# Antibody Fv designs against ribosomal protein uL29

Target, bacterial large ribosomal subunit protein uL29: MADAYKVADLRAKSADELQALLLDLKREQLNLRFQAATGQSEGQGRVRLLRRAIARIKTVAHQSKNSAGAKTSAAKS

Starting antibody Fv, heavy and light variable domains: VH: QVQLVQSGAEVKKPGSSVKVSCKASGGTFRSYDLSWVRQAPGQGLEWMGGIKPGSGTPNYAQKFQGRVTITADESTSTAYMELSSLRSEDTAVYYCARSRIVTRAFRFWGQGTLVTVSS VL: DIVMTQSPDSLAVSLGERATINCKSSQSLLDSFLRINYLAWYQQKPGQPPKLLIYWAFVRASGVPDRFSGSGSGTDFTLTISSLQAEDVAVYYCQQSVSEPLTFGQGTKVEIK

Predicted structure:
Amino acid sequence: MADAYKVADLRAKSADELQALLLDLKREQLNLRFQAATGQSEGQGRVRLLRRAIARIKTVAHQSKNSAGAKTSAAKS
Amino acid sequence: QVQLVQSGAEVKKPGSSVKVSCKASGGTFRSYDLSWVRQAPGQGLEWMGGIKPGSGTPNYAQKFQGRVTITADESTSTAYMELSSLRSEDTAVYYCARSRIVTRAFRFWGQGTLVTVSS
Amino acid sequence: DIVMTQSPDSLAVSLGERATINCKSSQSLLDSFLRINYLAWYQQKPGQPPKLLIYWAFVRASGVPDRFSGSGSGTDFTLTISSLQAEDVAVYYCQQSVSEPLTFGQGTKVEIK
Repeated sequence: MADAYKVADLRAKSADELQALLLDLKREQLNLRFQAATGQSEGQGRVRLLRRAIARIKTVAHQSKNSAGAKTSAAKS
Repeated sequence: QVQLVQSGAEVKKPGSSVKVSCKASGGTFRSYDLSWVRQAPGQGLEWMGGIKPGSGTPNYAQKFQGRVTITADESTSTAYMELSSLRSEDTAVYYCARSRIVTRAFRFWGQGTLVTVSS
Repeated sequence: DIVMTQSPDSLAVSLGERATINCKSSQSLLDSFLRINYLAWYQQKPGQPPKLLIYWAFVRASGVPDRFSGSGSGTDFTLTISSLQAEDVAVYYCQQSVSEPLTFGQGTKVEIK
């Protein structure tokens, strides 16, 4: 099964996996900006789409951290 | 950059097993998956399976399920592919290749390992 | 399994002329979230491993000359070599990475006419 940027699939990933995915997406954004600046590809629309993936991953990572914290707090109560 | 160096060529008899190694240098980034791809003489490329470095979970093409085992040793940055119950049809060059998670394309390839299965 | 079919099986092109290779998939390679096609093109010369040329149907890999371009979406894709050079004599493969098992086209051999 290929990894997808669906929220459910992202929630199944570890924090380390999410961070690796973020780094790879940011590398690709830079590559597409470079290719667009040199006229070598239709990269600018893709740069914007990658921003949406990055934002979604950051949101899921934040929600997972909050959920883990909430569960830990509930167990202590 | 990532470099992949594979073990040397092997000559095997039908019914035996072969284990090919693939040592990575230049990084252990979790942003890369590892796959094994083979090519019979004069033929095209065939994906056999892969392994995710972080989880260590292998996945296999159905054709090879039950005969192939893919493992990785993170401490030595080395992956292995073992193919059992060898037949003459398994004569091929076996490549390890690493893909970036985002692009899902094989950017880095090992040099290939020729496995010859003959009686 | 997604079947990848290339055409033609072989192609002879004069130096400096355009070479065009087609690839058709049995299922769409378009990702609905990113609207990216998970289609790659590789070049392979005898005795060498494949070399990545194009990913996401159109993005050139680092170090690949700009005479190589990719286009298409969904199920129909094209690799174009705008001005064939002697060093471009090779076999070219398309490959999908939407779903496992990952699959390659049968290859297209490009030669100098």

The site was a largely helical surface of uL29. In the starting design, the heavy-chain CDR-H3 lay across target L21, D24, L25 and E28. The light-chain CDR-L1 covered target Y5 and the stretch from L50 to R56, while CDR-L2 and a neighboring framework tyrosine reached target E28, N31, L32, Q35, E42, R46 and L50.

All structures and binding outcomes here were computed, not measured. Each design was built on the running best and compared with it. Residues are numbered sequentially along each chain, not by an antibody numbering scheme.

## 1. Light-chain V59R

Predicted engagement of the target by the light-chain V59R variant waned. The CDR-L2 valine had rested against target L32, but with arginine the complex could not be modelled reliably. A long, charged side chain was probably a poor match for this hydrophobic spot. The starting design remained the running best.

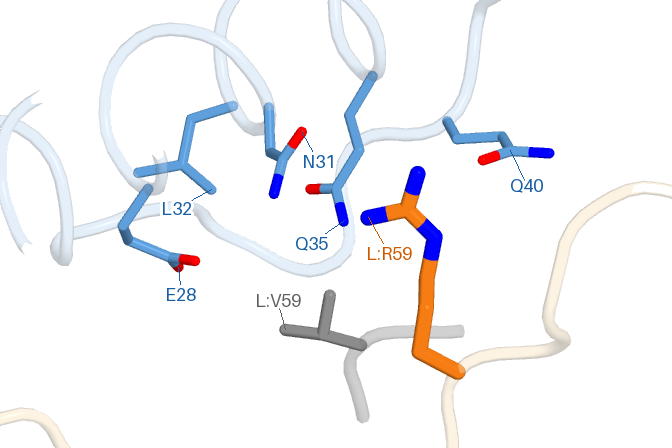
Light-chain V59R near target N31, L32 and Q35, with the old side chain in gray, the new one in orange and target residues in blue. These views use one predicted model apiece and draw its polar contacts as dashes; the text goes by what most predictions agree on, which may be fewer bonds.

## 2. Light-chain L34M

For predicted binding, light-chain L34M was inconsequential. Leucine in CDR-L1 had touched target Y5 and L50, whereas methionine kept Y5 and traded L50 for A53. One nonpolar contact apparently stood in for another, and leucine was retained.

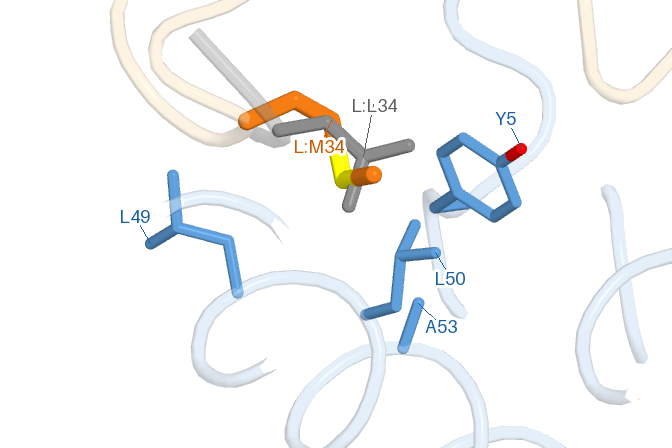
Light-chain L34M with target Y5, L49, L50 and A53.

## 3. Heavy-chain S31Y

Modelled binding after heavy-chain S31Y remained comparable. The CDR-H1 serine had sat against target D24, and the larger tyrosine lay on A20 instead. Elsewhere, light-chain S32 gained hydrogen bonds to the backbone of target A2, and light-chain L34 reached target L49. These additions brought no net advantage, and the substitution was dropped.

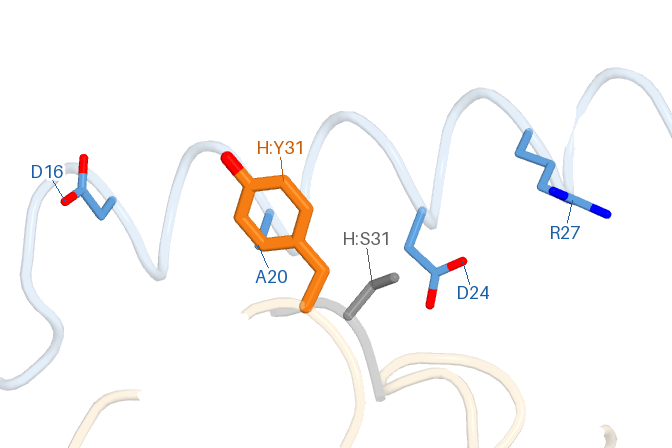
Heavy-chain S31Y with target D16, A20, D24 and R27.

## 4. Heavy-chain F29L/light-chain F33L

Computed engagement by the heavy-chain F29L/light-chain F33L variant persisted essentially unchanged. Heavy-chain F29 had only grazed target R27, and its replacement made no lasting contact. At light-chain 33, leucine held target Y5 and R56 but gave up R52 and A53.

Heavy-chain R100 and T103 both gained packing against target E28, which may have offset the smaller side chain's lost coverage. Neither substitution was kept.

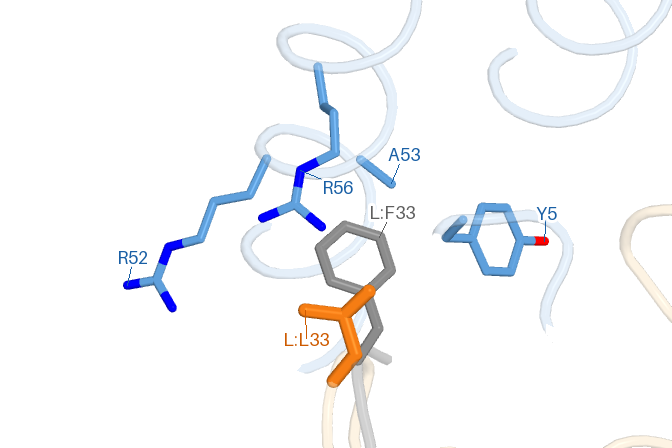
Light-chain F33L with target Y5, R52, A53 and R56.

## 5. Light-chain D31S

Light-chain D31S was predicted to be beneficial for binding. Neither aspartate nor serine at this CDR-L1 position touched the target consistently, so the effect seemed indirect. The adjacent light-chain S32 gained a hydrogen bond to target D3, while heavy-chain R100 and T103 settled against target R27 and E28, respectively.

Removing a negative charge may have made it easier for the loop to approach the acidic D3. This design became the running best.

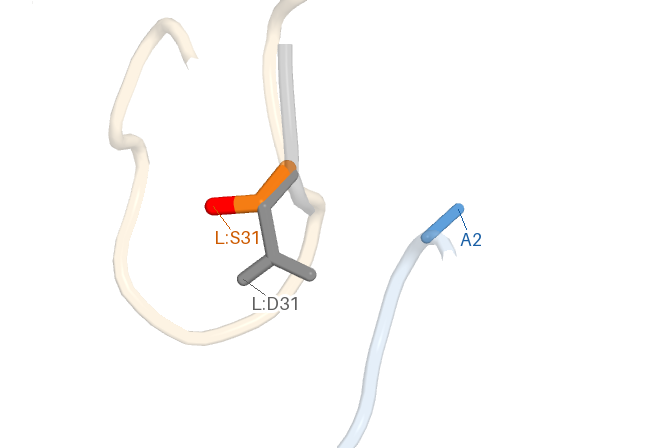
Light-chain D31S near target A2.

## 6. Light-chain V98Y

Predicted binding after light-chain V98Y stayed at about the same level. Valine in CDR-L3 had only brushed target M1 and A2, while the longer tyrosine packed against A2. However, the salt bridge from heavy-chain R100 to target E28 disappeared, possibly cancelling the gain. The running best was unchanged.

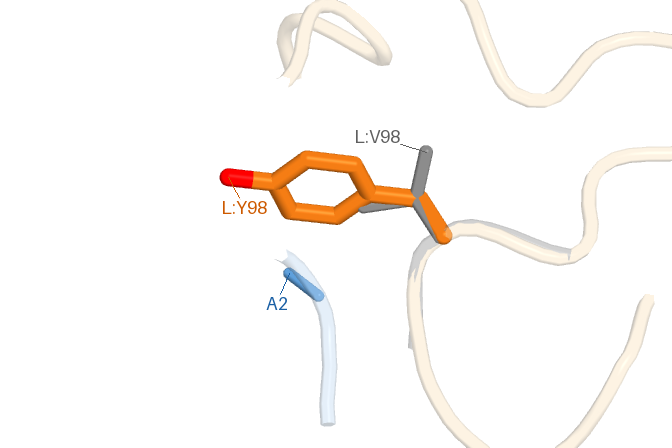
Light-chain V98Y beside target A2.

## 7. Light-chain F58D

Modelled engagement by the light-chain F58D variant held steady. The CDR-L2 phenylalanine had covered target E42, G43 and R46, and aspartate replaced that packing with a salt bridge to R46.

Heavy-chain Y32 and R100 gained hydrogen bonds to target R27 and the D24 backbone, and light-chain W56 reached target R46. Against this, heavy-chain T103 left target E28, and light-chain R35 lost its backbone hydrogen bond to target R46. The exchange appeared even, and phenylalanine stayed.

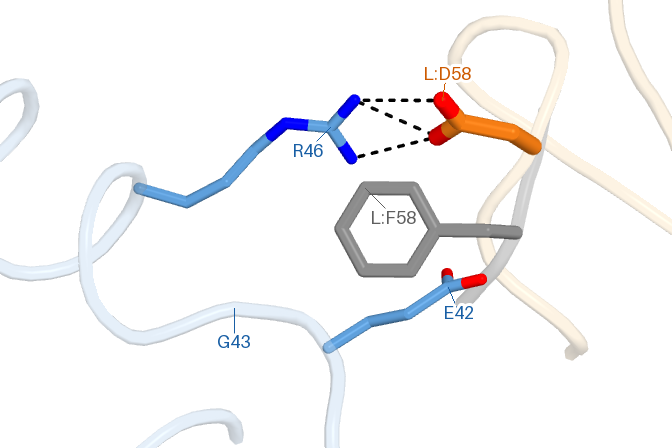
Light-chain F58D with target E42, G43 and R46.

## 8. Light-chain Y55F/F58R

For predicted binding, light-chain Y55F/F58R was severely harmful, and no dependable bound structure emerged. Y55F removed the hydroxyl that had hydrogen-bonded to target E28 and N31. F58R put a positive charge where a ring had lain against target E42, G43 and R46, so repulsion from R46 was plausible. The two effects could not be separated, and both substitutions were discarded.

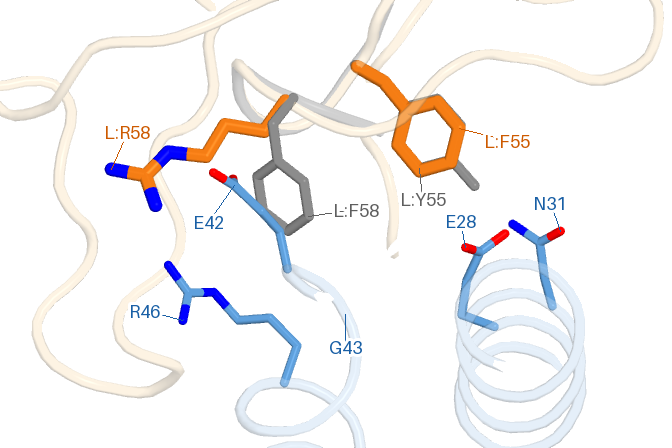
Light-chain Y55F/F58R laid onto the earlier design's pose, with target E28, N31, E42 and R46.

## 9. Heavy-chain I101M/light-chain L34Y

Computed binding after heavy-chain I101M/light-chain L34Y deteriorated. The Fv shifted on the target: heavy-chain 101 gave up its backbone hydrogen bond to target D24 and lay against Y5. Light-chain 34 left target L49 and L50, packing on D3, Y5 and I57 and hydrogen-bonding to the Y5 backbone.

New contacts included a salt bridge from heavy-chain R104 to target D3, but light-chain S32 lost target D3 and light-chain F33 lost target Y5 and A53. The shifted arrangement seemed a poorer fit, though either substitution could have caused it. The pair was dropped.

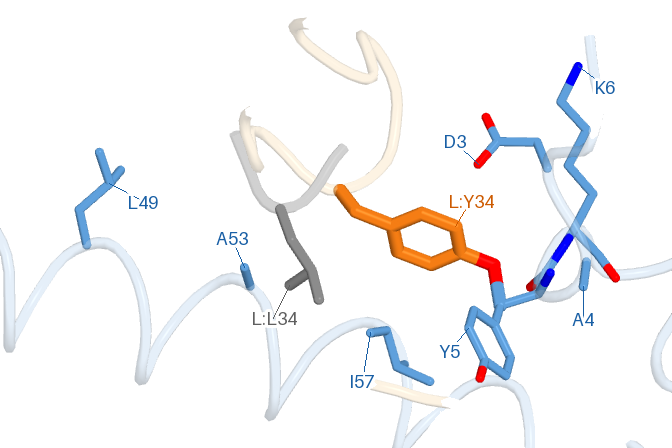
Light-chain L34Y with target D3, Y5, L49 and I57.

## 10. Heavy-chain I101L/light-chain V98Y

Predicted engagement by the heavy-chain I101L/light-chain V98Y variant intensified. The CDR-H3 leucine preserved the backbone hydrogen bond to target D24 and added nonpolar packing against A20 and L21. The tyrosine packed on target A2 and formed a backbone-to-backbone hydrogen bond with it, while heavy-chain T103 slipped off target E28.

V98Y alone had made little difference in design 6, which suggested that leucine mattered, either by itself or together with the tyrosine. Both entered the running best.

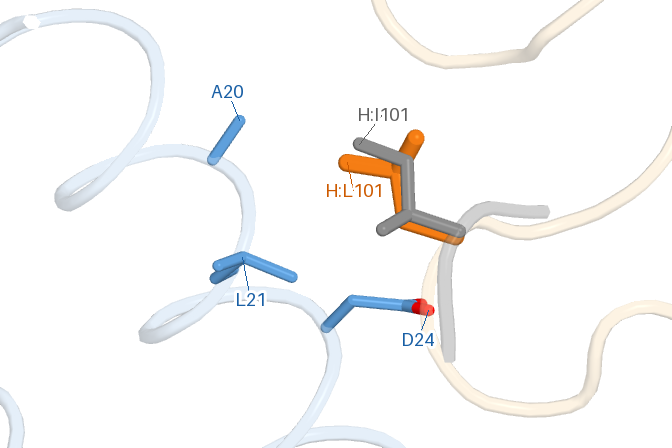
Heavy-chain I101L with target A20, L21 and D24.

## 11. Heavy-chain T103R

Heavy-chain T103R had little consequence for modelled binding. Threonine in CDR-H3 had scarcely reached target D24 and E28, whereas arginine packed against E28 and formed a salt bridge with it. That glutamate already paired with heavy-chain R100, so a second positive charge may have offered little. The substitution was not kept.

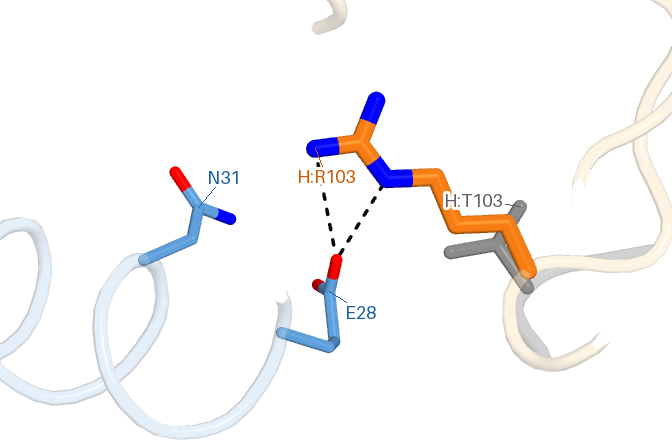
Heavy-chain T103R with target E28 and N31.

## 12. Light-chain Y55R

Predicted binding after light-chain Y55R remained comparable. Arginine replaced the framework tyrosine's packing on target E28 and hydrogen bonds to E28 and N31 with a salt bridge to E28. Heavy-chain R100 lost its own bridge to that glutamate, so the pairing had seemingly just changed hands. Light-chain W56 gained target R46, and light-chain V59 lost target L32. Tyrosine was retained.

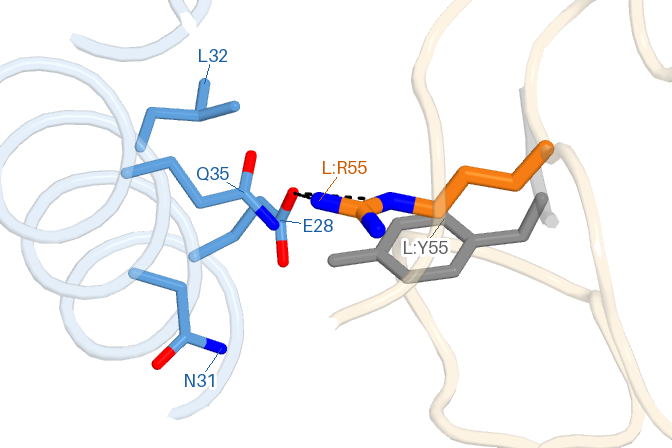
Light-chain Y55R with target E28, N31, L32 and Q35.

## 13. Heavy-chain R100H/light-chain Y98R

Computed engagement by the heavy-chain R100H/light-chain Y98R variant weakened. Heavy-chain R100 had formed salt bridges to target D24 and E28 despite lying near the positive R27. The shorter, mostly neutral histidine packed on and hydrogen-bonded to D24 alone. At light-chain 98, arginine lost the tyrosine's hold on target A2.

Heavy-chain L101 and V102 also lost their backbone hydrogen bonds to target D24, and L101 left target A20, although heavy-chain T103 regained target E28. Both regions had loosened, so neither substitution could be blamed alone. The running best stood.

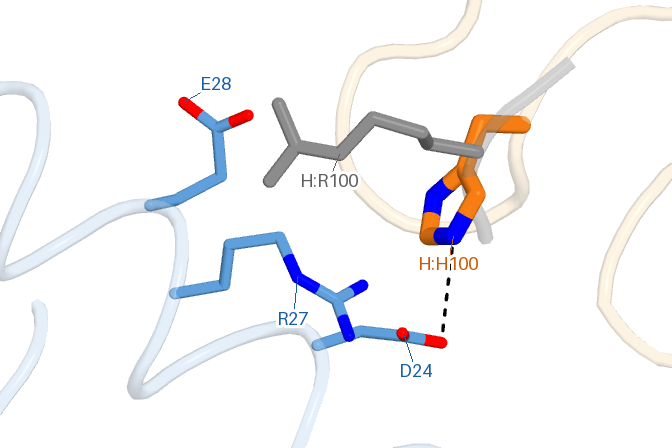
Heavy-chain R100H with target D24, R27 and E28.

## 14. Heavy-chain G54V

For predicted binding, heavy-chain G54V was beneficial. Glycine in CDR-H2 had made no persistent contact, while valine packed against target D16 and E17, probably helping by extending the interface along the helix. Heavy-chain R100 gained a hydrogen bond to the target D24 backbone, while light-chain R35 and V59 lost target R46 and L32, respectively. The substitution joined the running best.

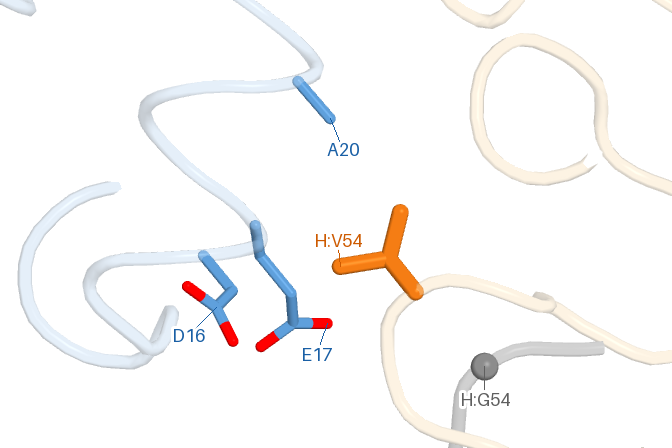
Heavy-chain G54V with target D16, E17 and A20.

## 15. Heavy-chain T103Q

Modelled binding after heavy-chain T103Q improved. Glutamine packed against target E28 and hydrogen-bonded to it, where threonine had been marginal. Light-chain L34 gained target L50 and light-chain R35 recovered its backbone hydrogen bond to target R46, though heavy-chain R100 lost its bond to the target D24 backbone.

A neutral donor may have suited E28 better than another arginine, although design 11 had lacked heavy-chain G54V and was not an exact comparison. The substitution was kept.

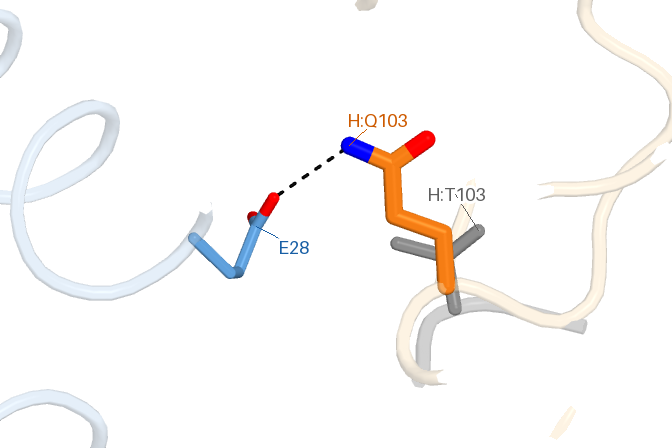
Heavy-chain T103Q beside target E28.

## The best design

The best design carried heavy-chain G54V/I101L/T103Q and light-chain D31S/V98Y. Its predicted binding was far better than that of the starting design, and its interface was modelled with confidence.

Final sequence: VH: QVQLVQSGAEVKKPGSSVKVSCKASGGTFRSYDLSWVRQAPGQGLEWMGGIKPVSGTPNYAQKFQGRVTITADESTSTAYMELSSLRSEDTAVYYCARSRLVQRAFRFWGQGTLVTVSS VL: DIVMTQSPDSLAVSLGERATINCKSSQSLLSSFLRINYLAWYQQKPGQPPKLLIYWAFVRASGVPDRFSGSGSGTDFTLTISSLQAEDVAVYYCQQSYSEPLTFGQGTKVEIK

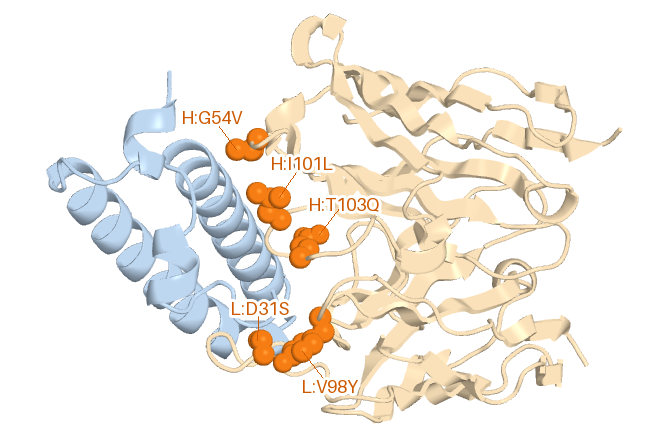
The final complex, with the target in pale blue, the binder in pale orange and side chains that differ from the start as orange spheres.

## What the target wants

The predictions favored a CDR-H3 anchored on target D24 and E28. Heavy-chain R100 paired with both acids, L101 and V102 supplied backbone hydrogen bonds and nonpolar cover for target A20, L21 and L25, and Q103 added a neutral donor for E28. Farther along the helix, valine at heavy-chain 54 was preferred to glycine against target D16 and E17.

On the light chain, the favored arrangement had hydrophobic F33, L34 and W56 over target Y5, L32, L49, L50 and A53, and Y55 hydrogen-bonding to target E28 and N31. Near the target's N-terminus, it had serine rather than aspartate at light-chain 31, light-chain S32 bonded to target D3, and light-chain Y98 against target A2.

The predictions argued against arginine at light-chain 59, and against the combinations that shifted the Fv, weakened the CDR-H3 anchor, or paired phenylalanine at light-chain 55 with arginine at 58. New salt bridges to target E28 or R46 brought no predicted advantage by themselves.